Design review: a nanobody against Mini-ribonuclease 3

The starting design is a 118-residue nanobody that sits against a largely helical face of its target, Mini-ribonuclease 3. All structures and outcomes here are computed rather than measured, and real binding may differ.

Target sequence: MRETGHSSADPRLLSPLTLAFLGDAVYELCARQRIVDEGNRPVNEMHRRTVSLVNAGAQSGAFERISELLTDEELAVYKRGRNANASSVPKHADIADYRRATGVEALFGYLYIKGEIDRINQLFELANCAGEG

Starting nanobody: EVQLVESGGGLVQPGGSLTLSCAASGFTFSNYLMAWYRQAPGKKRELVAGINIDGRTAYMDSVKGRFTISRDNAKNSVYLQMNSLRAEDTAVYYCAAYGYGDTLKTYWGQGTLVTVSS

Folding the sequences together gives this model.
């Protein structure tokens, strides 16, 4: 993971699909970190738990609820990603879920390029419940 | 010292109403997104409602039209008006505060129990 600094690219000039390309990995890292923080498990179970958090339906559901709680800047990036046209959609995918997931990923890619790692973690927590009681 | 103190929970019949309150201290309340979460026995904690610093709100689908979140920055308080309560609304309700910018801290209250039962 890049430790510090600004990207040489201005994320406002990147396409939403380019942002989502990066954000896919960022979102997955957040999910994997949460699973590791819950403790040791068999690797195949950790993979299954990761998939349950990062599939398009899960991302869509987690963020649709909180989309109006984003800043205006963040919401605009999310909407750009959600509204982007992809050339293909996975077989059997809900198109609305796929588009919303792309919005989430675009937002996470945007924030990552800006170096706002603490905000990324806060948004992931807000969308996916802060933990257990 | 940061504190979030929930109040207003209790036993209520189906169809009844309750108002939850969360009093905040120890931070600049107006810079924080405020949210209510709930956790039923054996269930994951889930977002019920949130209110942004500019007053925009979000609700989980099952409570839209029945619950209203509001905030009073002068009193450092956030409220959840719960109407038309159902058995499935039974849970411990938690207040949470999410900071922005230089105040990227998240704070949690200890919770208040709401029981909806005939």
């Amino acid at each position: 993971m890049r430790e510090t600094g600004h990207s040489s690219a201005d994320p406002r000039l990147l396409s939403p699909l380019t942002l989502a390309f990066l954000g896919d990995a960022v979102y997955e890292l957040c999910a994997r970190q949460r699973i590791v923080d819950e403790g040791n498990r068999p690797v195949n179970e950790m993979h299954r738990r990761t998939v349950s958090l990062v599939n398009a339906g899960a991302q869509s559901g987690a963020f649709e609820r909180i989309s109006e709680l984003l800043t205006d800047e963040e919401l605009a990036v999310y909407k750009r990603g959600r509204n982007a046209n992809a050339s293909s959609v996975p077989k059997h995918a809900d198109i609305a879920d796929y588009r919303r997931a792309t919005g989430v990923e675009a937002l996470f890619g945007y924030l990552y390029i800006k170096g706002e790692i603490d905000r990324i973690n806060q948004l992931f927590e807000l969308a996916n419940c802060a933990g257990e009681g | 010292e940061v504190q979030l103190v929930e109040s207003g929970g209790g036993l209520v019949q189906p169809g009844g109403s309750l108002t939850l309150s969360c009093a905040a201290s120890g931070f600049t309340f107006s810079n924080y997104l405020m949210a209510w979460y709930r956790q039923a026995p054996g269930k994951k904690r889930e977002l019920v409602a949130g209110i942004n610093i500019d007053g925009r709100t979000a609700y989980m689908d099952s409570v839209k039209g029945r619950f209203t979140i509001s905030r009073d920055n002068a009193k450092n308080s956030v409220y959840l008006q719960m109407n038309s309560l159902r058995a499935e609304d039974t849970a411990v309700y938690y207040c949470a505060a999410y900071g922005y910018g230089d105040t990227l801290k998240t704070y949690w209250g200890q919770g208040t129990l709401v029981t909806v039962s005939s």

Numbering runs sequentially along each chain, without an antibody scheme, and residues belong to the binder unless marked as the target's.

In CDR2, Asn52 and Ala58 rest on target Leu69, while Asn52 and Arg56 hydrogen-bond to the nearby target backbone. Arg56 also forms a salt bridge with target Asp72. Leu33 of CDR1 spans target Leu69 and Leu126. In CDR3, Tyr98 covers target Gln122 and Leu126, the Gly99 backbone bonds to that glutamine, Tyr100 lies against target Thr71 and Arg119, and Leu104 meets target Asp118. Framework Tyr37 bonds to the backbone of target Leu126. Each variant is built on and compared with the baseline, the best design so far.

1. With serine in place of Lys105, predicted binding is stronger than in the starting design. This CDR3 lysine only grazes target Gln122, whereas the serine hydrogen-bonds to it through its backbone. A shorter side chain may let the loop settle closer. Ser105 enters the baseline.

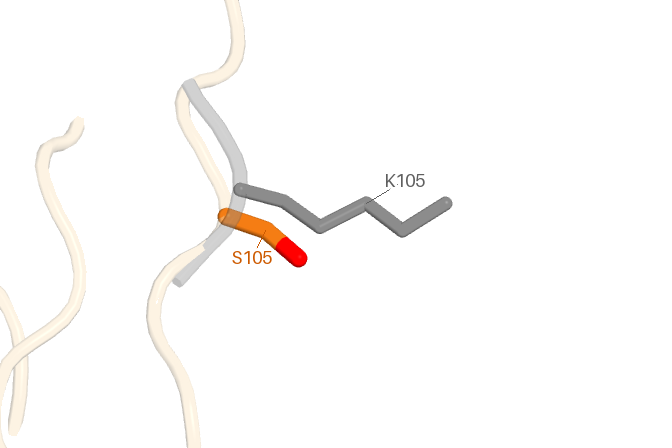
Serine in place of Lys105, old side chain gray and new orange; target residues, otherwise blue, are too distant to be drawn. The close-ups each come from a single predicted structure, whose polar contacts are dashed; only those that persist from model to model count as bonds in the text.

2. I'd call asparagine in place of Thr57 neutral for predicted binding. Both small polar residues merely brush target Glu68 and Leu69, so this CDR2 replacement seems to have little to gain or lose. The baseline keeps Thr57.

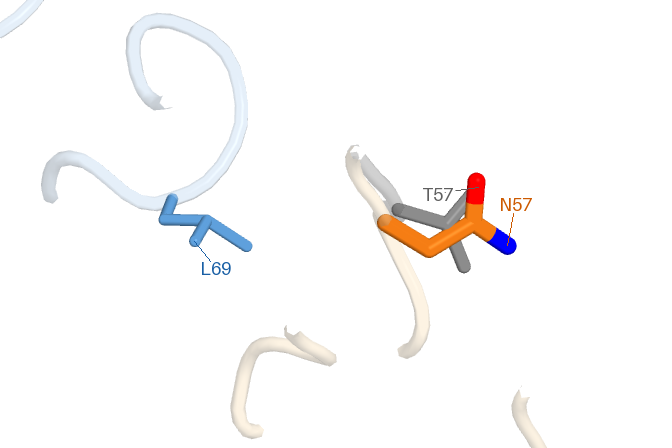
Asparagine in place of Thr57, with target Leu69.

3. Given glutamine in place of Asn52 and alanine in place of Leu104, the binder is predicted to bind more weakly than the baseline. Gln52 preserves the contacts with target Leu69 and Leu70, while the shorter Ala104 keeps target Asp118 but loses target Arg119. The Tyr37 hydrogen bond also goes, as does a salt bridge from Arg56 to target Glu68. Reduced packing is a plausible cause, but neither replacement is isolated, and the pair is dropped.

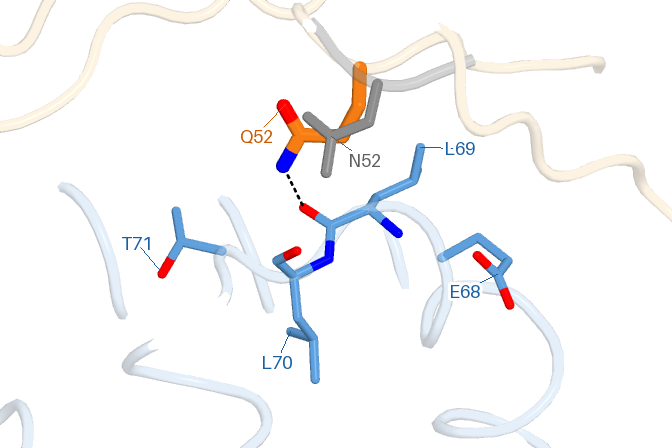
Glutamine in place of Asn52, with target Glu68, Leu69, Leu70 and Thr71.

4. The variant with glutamine in place of Leu104 is predicted to perform worse than the baseline. Leucine lies against target Asp118 and Arg119, but the more polar glutamine finds no lasting partner. Tyr37 loses its hydrogen bond, while Lys44 gains a salt bridge to target Glu38 and Leu47 meets target Leu126. These framework gains apparently fail to offset the losses, and Leu104 stays.

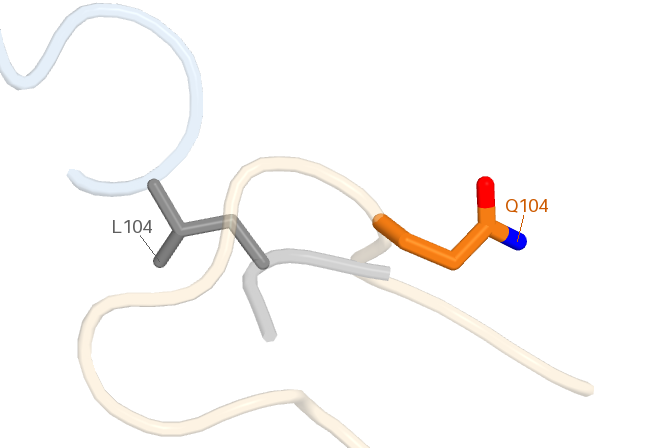
Glutamine in place of Leu104, with the old binder laid onto the new pose and no target residue near enough to draw.

5. Valine in place of Leu104 makes predicted binding weaker. Valine still touches target Asp118 but trades target Arg119 for target Gln122. Ser105 loses its hydrogen bond, and Arg56 its bridge to target Glu68, although Tyr98 gains packing against target Glu125. Hydrophobicity alone seems insufficient without leucine's reach or shape. The baseline stands.

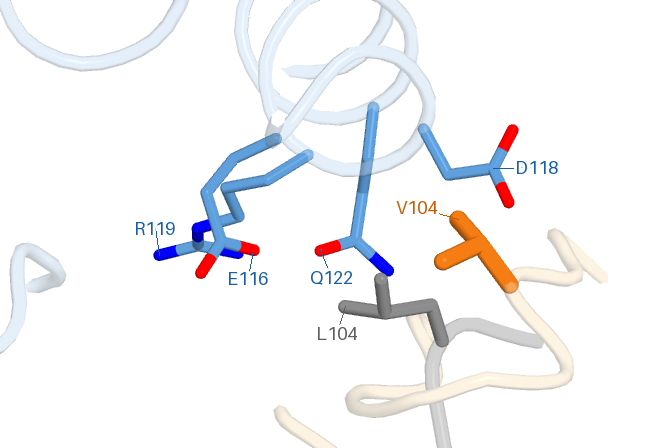
Valine in place of Leu104, with target Asp118, Arg119 and Gln122.

6. With serine in place of Thr106, the modelled hold on the target is weaker than the baseline's. The hydrogen bond from this CDR3 position moves from target Gln122 to target Glu125. The original partner may matter, or threonine's methyl group may steady the loop. Thr106 is retained.

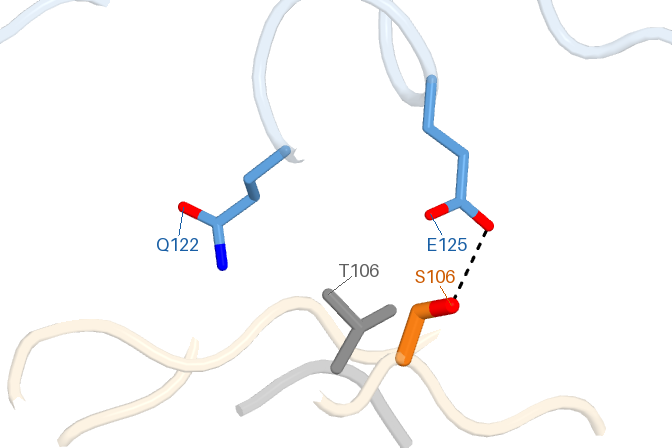
Serine in place of Thr106, with target Gln122 and Glu125.

7. I'd rate phenylalanine in place of Tyr100 as neutral for expected binding. The ring stays against target Thr71 and adds target Arg119, while framework Arg45 reaches target Gly131. The hydroxyl appears dispensable, and the added contacts bring no clear benefit. The baseline is unchanged.

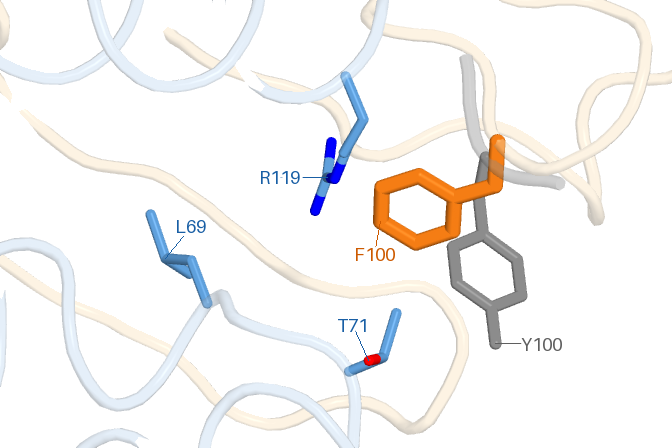
Phenylalanine in place of Tyr100, with target Leu69, Thr71 and Arg119.

8. Given glutamate in place of Leu104, the binder is predicted to bind far more weakly than the baseline. It has no reliable placement, so its contacts are unknown. Leucine lies against target Asp118 as well as target Arg119, and a carboxylate there could be repelled by the aspartate. The replacement is dropped.

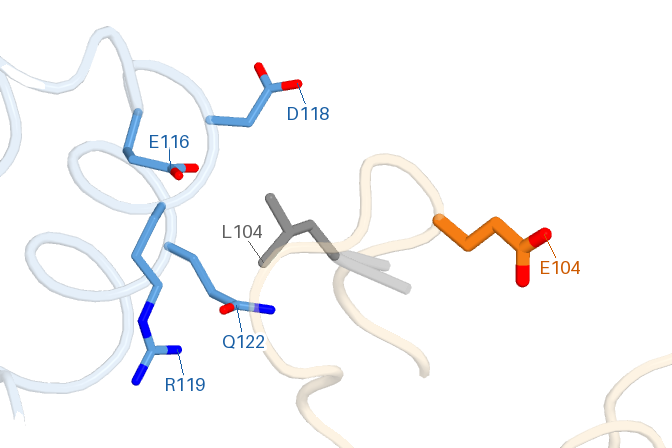
Glutamate in place of Leu104, laid onto the earlier design's pose, with target Glu116, Asp118, Arg119 and Gln122.

9. The variant with glutamine in place of both Tyr100 and Leu104 is predicted to perform better than the baseline. Gln100 gives up the ring's packing against target Thr71 and only skims the surface. Gln104 rests on target Arg119, hydrogen-bonds to that residue's backbone, and uses its own backbone to bond to target Gln122. Tyr98 gains a hydrogen bond to target Glu125, Ser105 loses its bond, and the framework changes of variant 4 recur. Since Gln104 alone is unfavorable, replacing the bulky Tyr100 may be what lets it engage. Both glutamines enter the baseline.

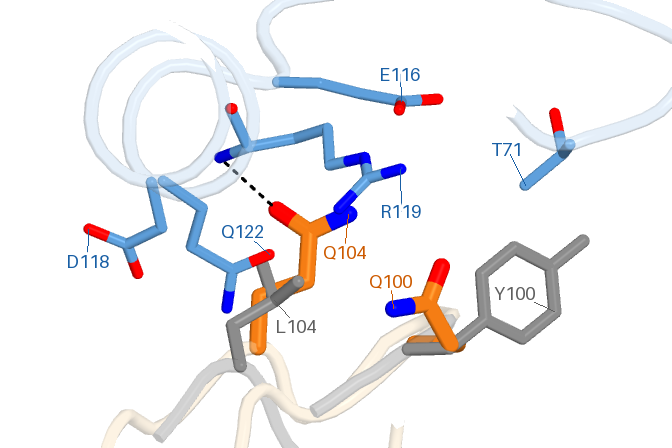
Glutamine in place of both Tyr100 and Leu104, with target Thr71, Asp118, Arg119 and Gln122.

10. Arginine in place of Ser105 makes predicted binding much weaker. Serine now has only glancing contact with target Gln122, and the arginine variant cannot be placed with confidence, so contacts do not explain the loss. Together with variant 1, it suggests that long, positive side chains suit this position poorly. Ser105 stays.

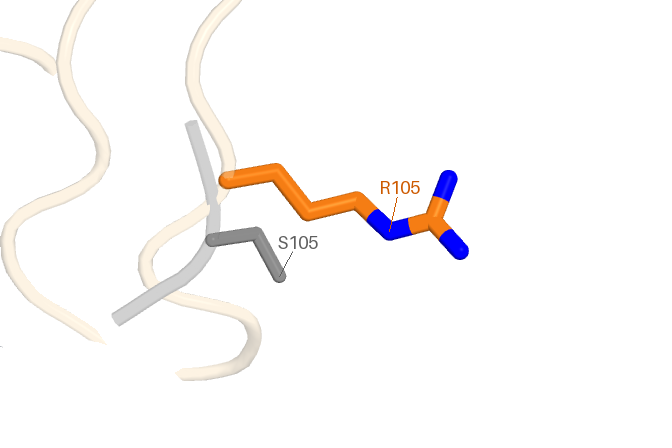
Arginine in place of Ser105, with no target residue near enough to draw.

11. With glutamine in place of Asn52, predicted binding is stronger than in the baseline. Asparagine bonds to the backbone of target Glu68 and Leu70 and leans on target Leu69; the longer glutamine bonds to the backbone of target Leu69 instead. Arg56 loses its salt bridges to target Glu68 and Asp72, but Tyr98 gains packing against target Glu125 and Gln100 bonds to target Gln122. The benefit may therefore come through better seating of CDR3, whose sequence differs from that in variant 3. Gln52 enters the baseline.

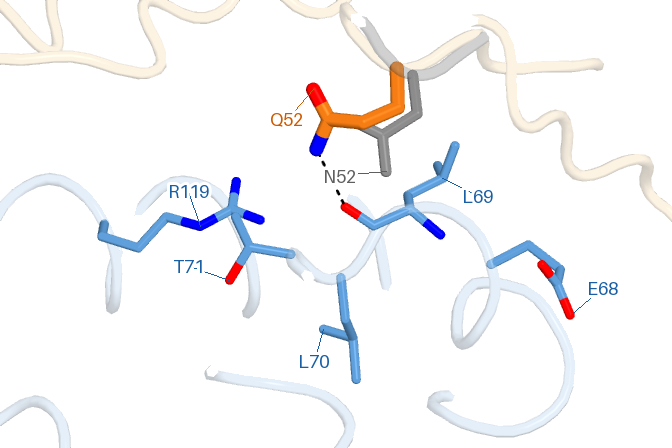
Glutamine in place of Asn52, with target Glu68, Leu69, Leu70, Thr71 and Arg119.

12. I'd call leucine in place of Ala58 a heavy loss for predicted binding. Alanine's methyl group sits directly against target Leu69, and the leucine variant finds no dependable pose. There is probably too little room for a larger side chain. Ala58 is kept.

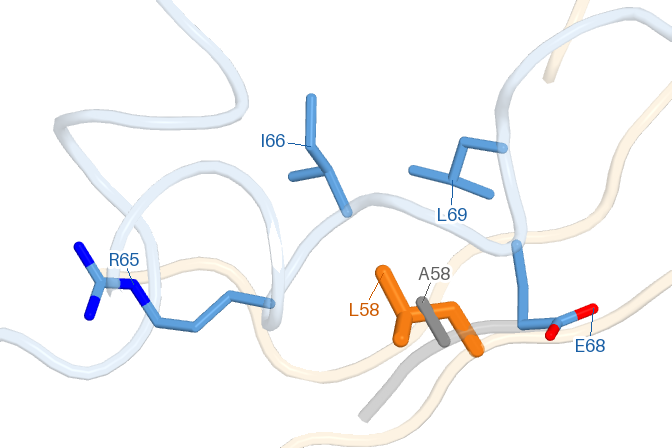
Leucine in place of Ala58, with target Arg65, Ile66, Glu68 and Leu69.

13. Given phenylalanine in place of Tyr59 and alanine in place of Tyr98, the binder is expected to bind far more weakly than the baseline. Tyr59 in CDR2 scarcely reaches target Arg65, whereas Tyr98 covers target Gln122, Glu125 and Leu126. The variant's placement is uncertain. Losing the Tyr98 ring is the likelier cause, though the pairing prevents a firm assignment. Neither replacement is kept.

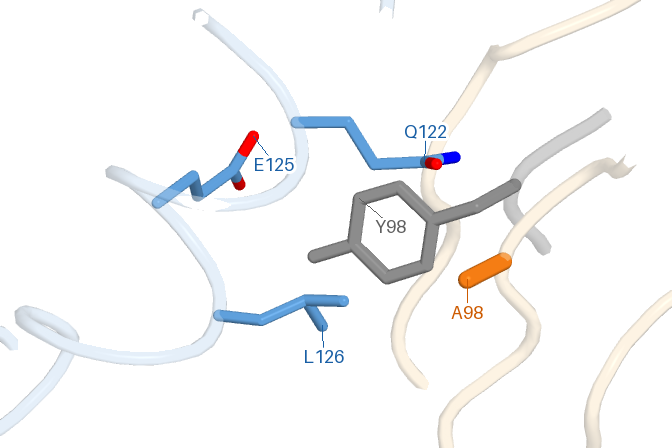
Alanine in place of Tyr98, with target Gln122, Glu125 and Leu126.

14. The variant with tyrosine in place of Leu33 and asparagine in place of Tyr98 is predicted to perform far worse than the baseline. Both original residues touch target Leu126, and no trustworthy pose emerges without them. Tyrosine may crowd that patch, or asparagine may cover too little of it. The baseline stands.

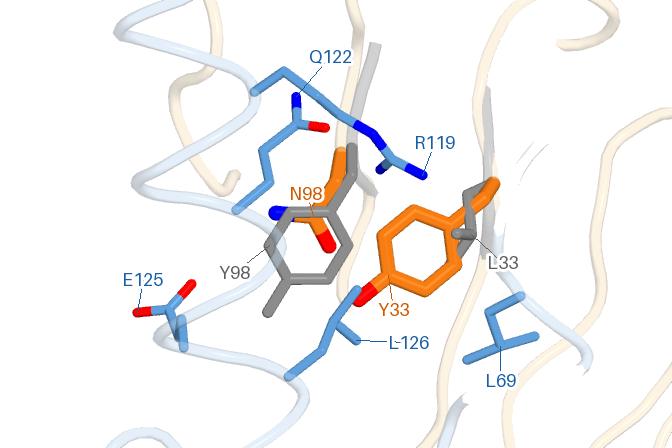
Tyrosine in place of Leu33 and asparagine in place of Tyr98, laid onto the earlier design's pose, with target Leu69, Gln122, Glu125 and Leu126.

15. Tryptophan in place of Ala58 makes computed binding much weaker. Alanine fits against target Leu69, but with the large indole the nanobody has no convincing placement. As in variant 12, crowding is the likely reason, and Ala58 stays.

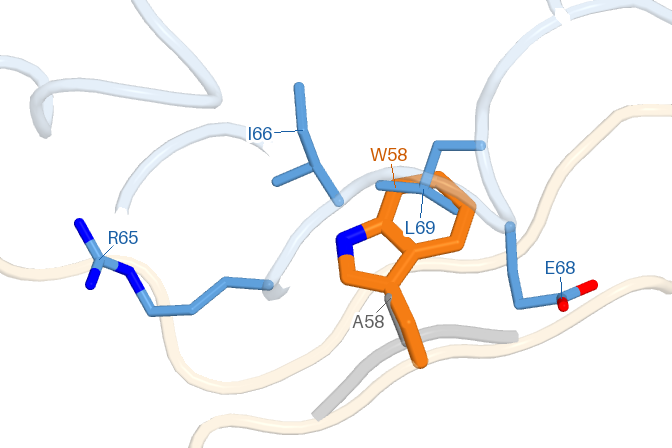
Tryptophan in place of Ala58, laid onto the earlier design's pose, with target Arg65, Ile66, Glu68 and Leu69.

16. With arginine in place of Tyr59 and phenylalanine in place of Tyr98, predicted binding is far weaker than in the baseline. Phe98 keeps the ring's packing but lacks the hydroxyl that bonds to target Glu125. Arg59 makes no sustained contact, and its charge may be unwelcome near target Arg65. Leu47 and Gln100 also lose contacts, while Tyr37 regains its hydrogen bond, Arg56 bridges to target Asp72 and Trp108 bonds to target Glu125. Either replacement could be responsible, and both are dropped.

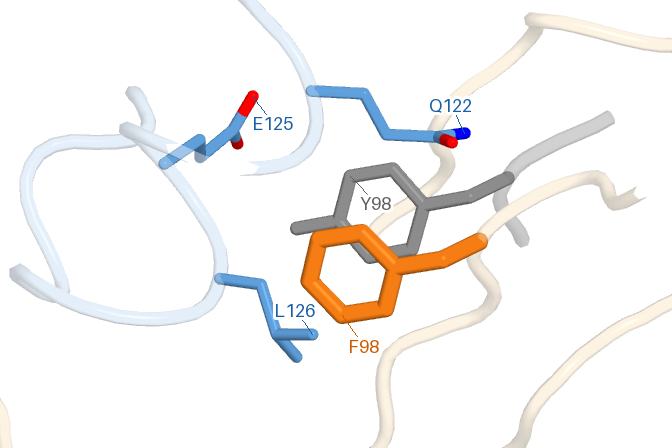
Phenylalanine in place of Tyr98, with target Gln122, Glu125 and Leu126.

17. I'd call tyrosine in place of Gln100 with serine in place of Gln104 a large setback for predicted binding. Between them, the glutamines hydrogen-bond to target Gln122 and the backbone of target Arg119; the variant has no reliable pose. Serine may be too short, and the restored ring may hinder the loop, but these effects cannot be separated. Both glutamines stay.

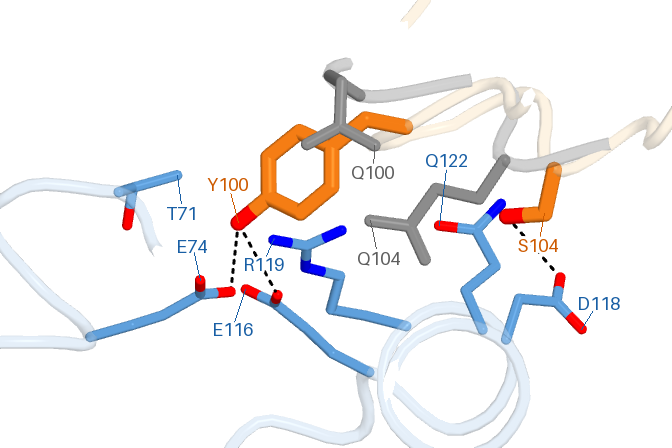
Tyrosine in place of Gln100 and serine in place of Gln104, with target Thr71, Asp118, Arg119 and Gln122.

The best design overall is variant 11, which carries Gln52, Gln100, Gln104 and Ser105. It is predicted to bind far better than the starting design, and its interface is modelled with confidence.

Final nanobody: EVQLVESGGGLVQPGGSLTLSCAASGFTFSNYLMAWYRQAPGKKRELVAGIQIDGRTAYMDSVKGRFTISRDNAKNSVYLQMNSLRAEDTAVYYCAAYGQGDTQSTYWGQGTLVTVSS

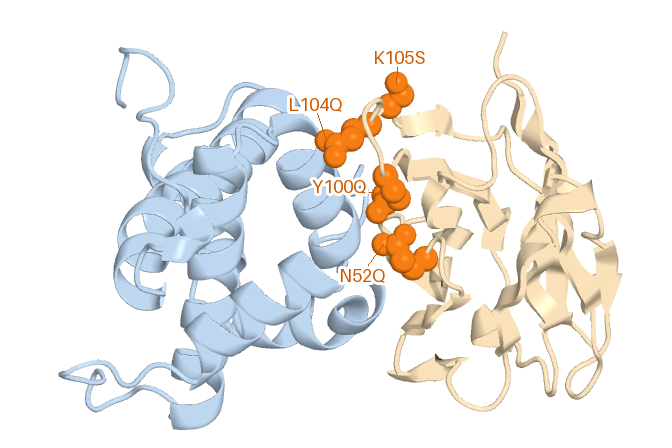
The final complex, with the target pale blue, the binder pale orange and side chains that differ from the start as orange spheres.

The predictions favor a binder that covers target Leu69 and Leu126 with nonpolar side chains and hydrogen-bonds along the helix bearing target Arg119, Gln122 and Glu125. Leu33, Leu47 and a small Ala58 provide the cover. Tyr98 offers both a ring and a hydroxyl and looks worth preserving, although it is only ever replaced alongside another residue.

Around target Gln122, the predictions favor the Gly99 backbone contact, glutamines together at 100 and 104, a small serine at 105 and threonine at 106. With that CDR3, glutamine is preferred at 52, where it reaches the backbone of target Leu69. They disfavor bulk at 58, a long positive side chain at 105 and, while tyrosine occupies 100, trading Leu104 for valine, glutamine or especially glutamate.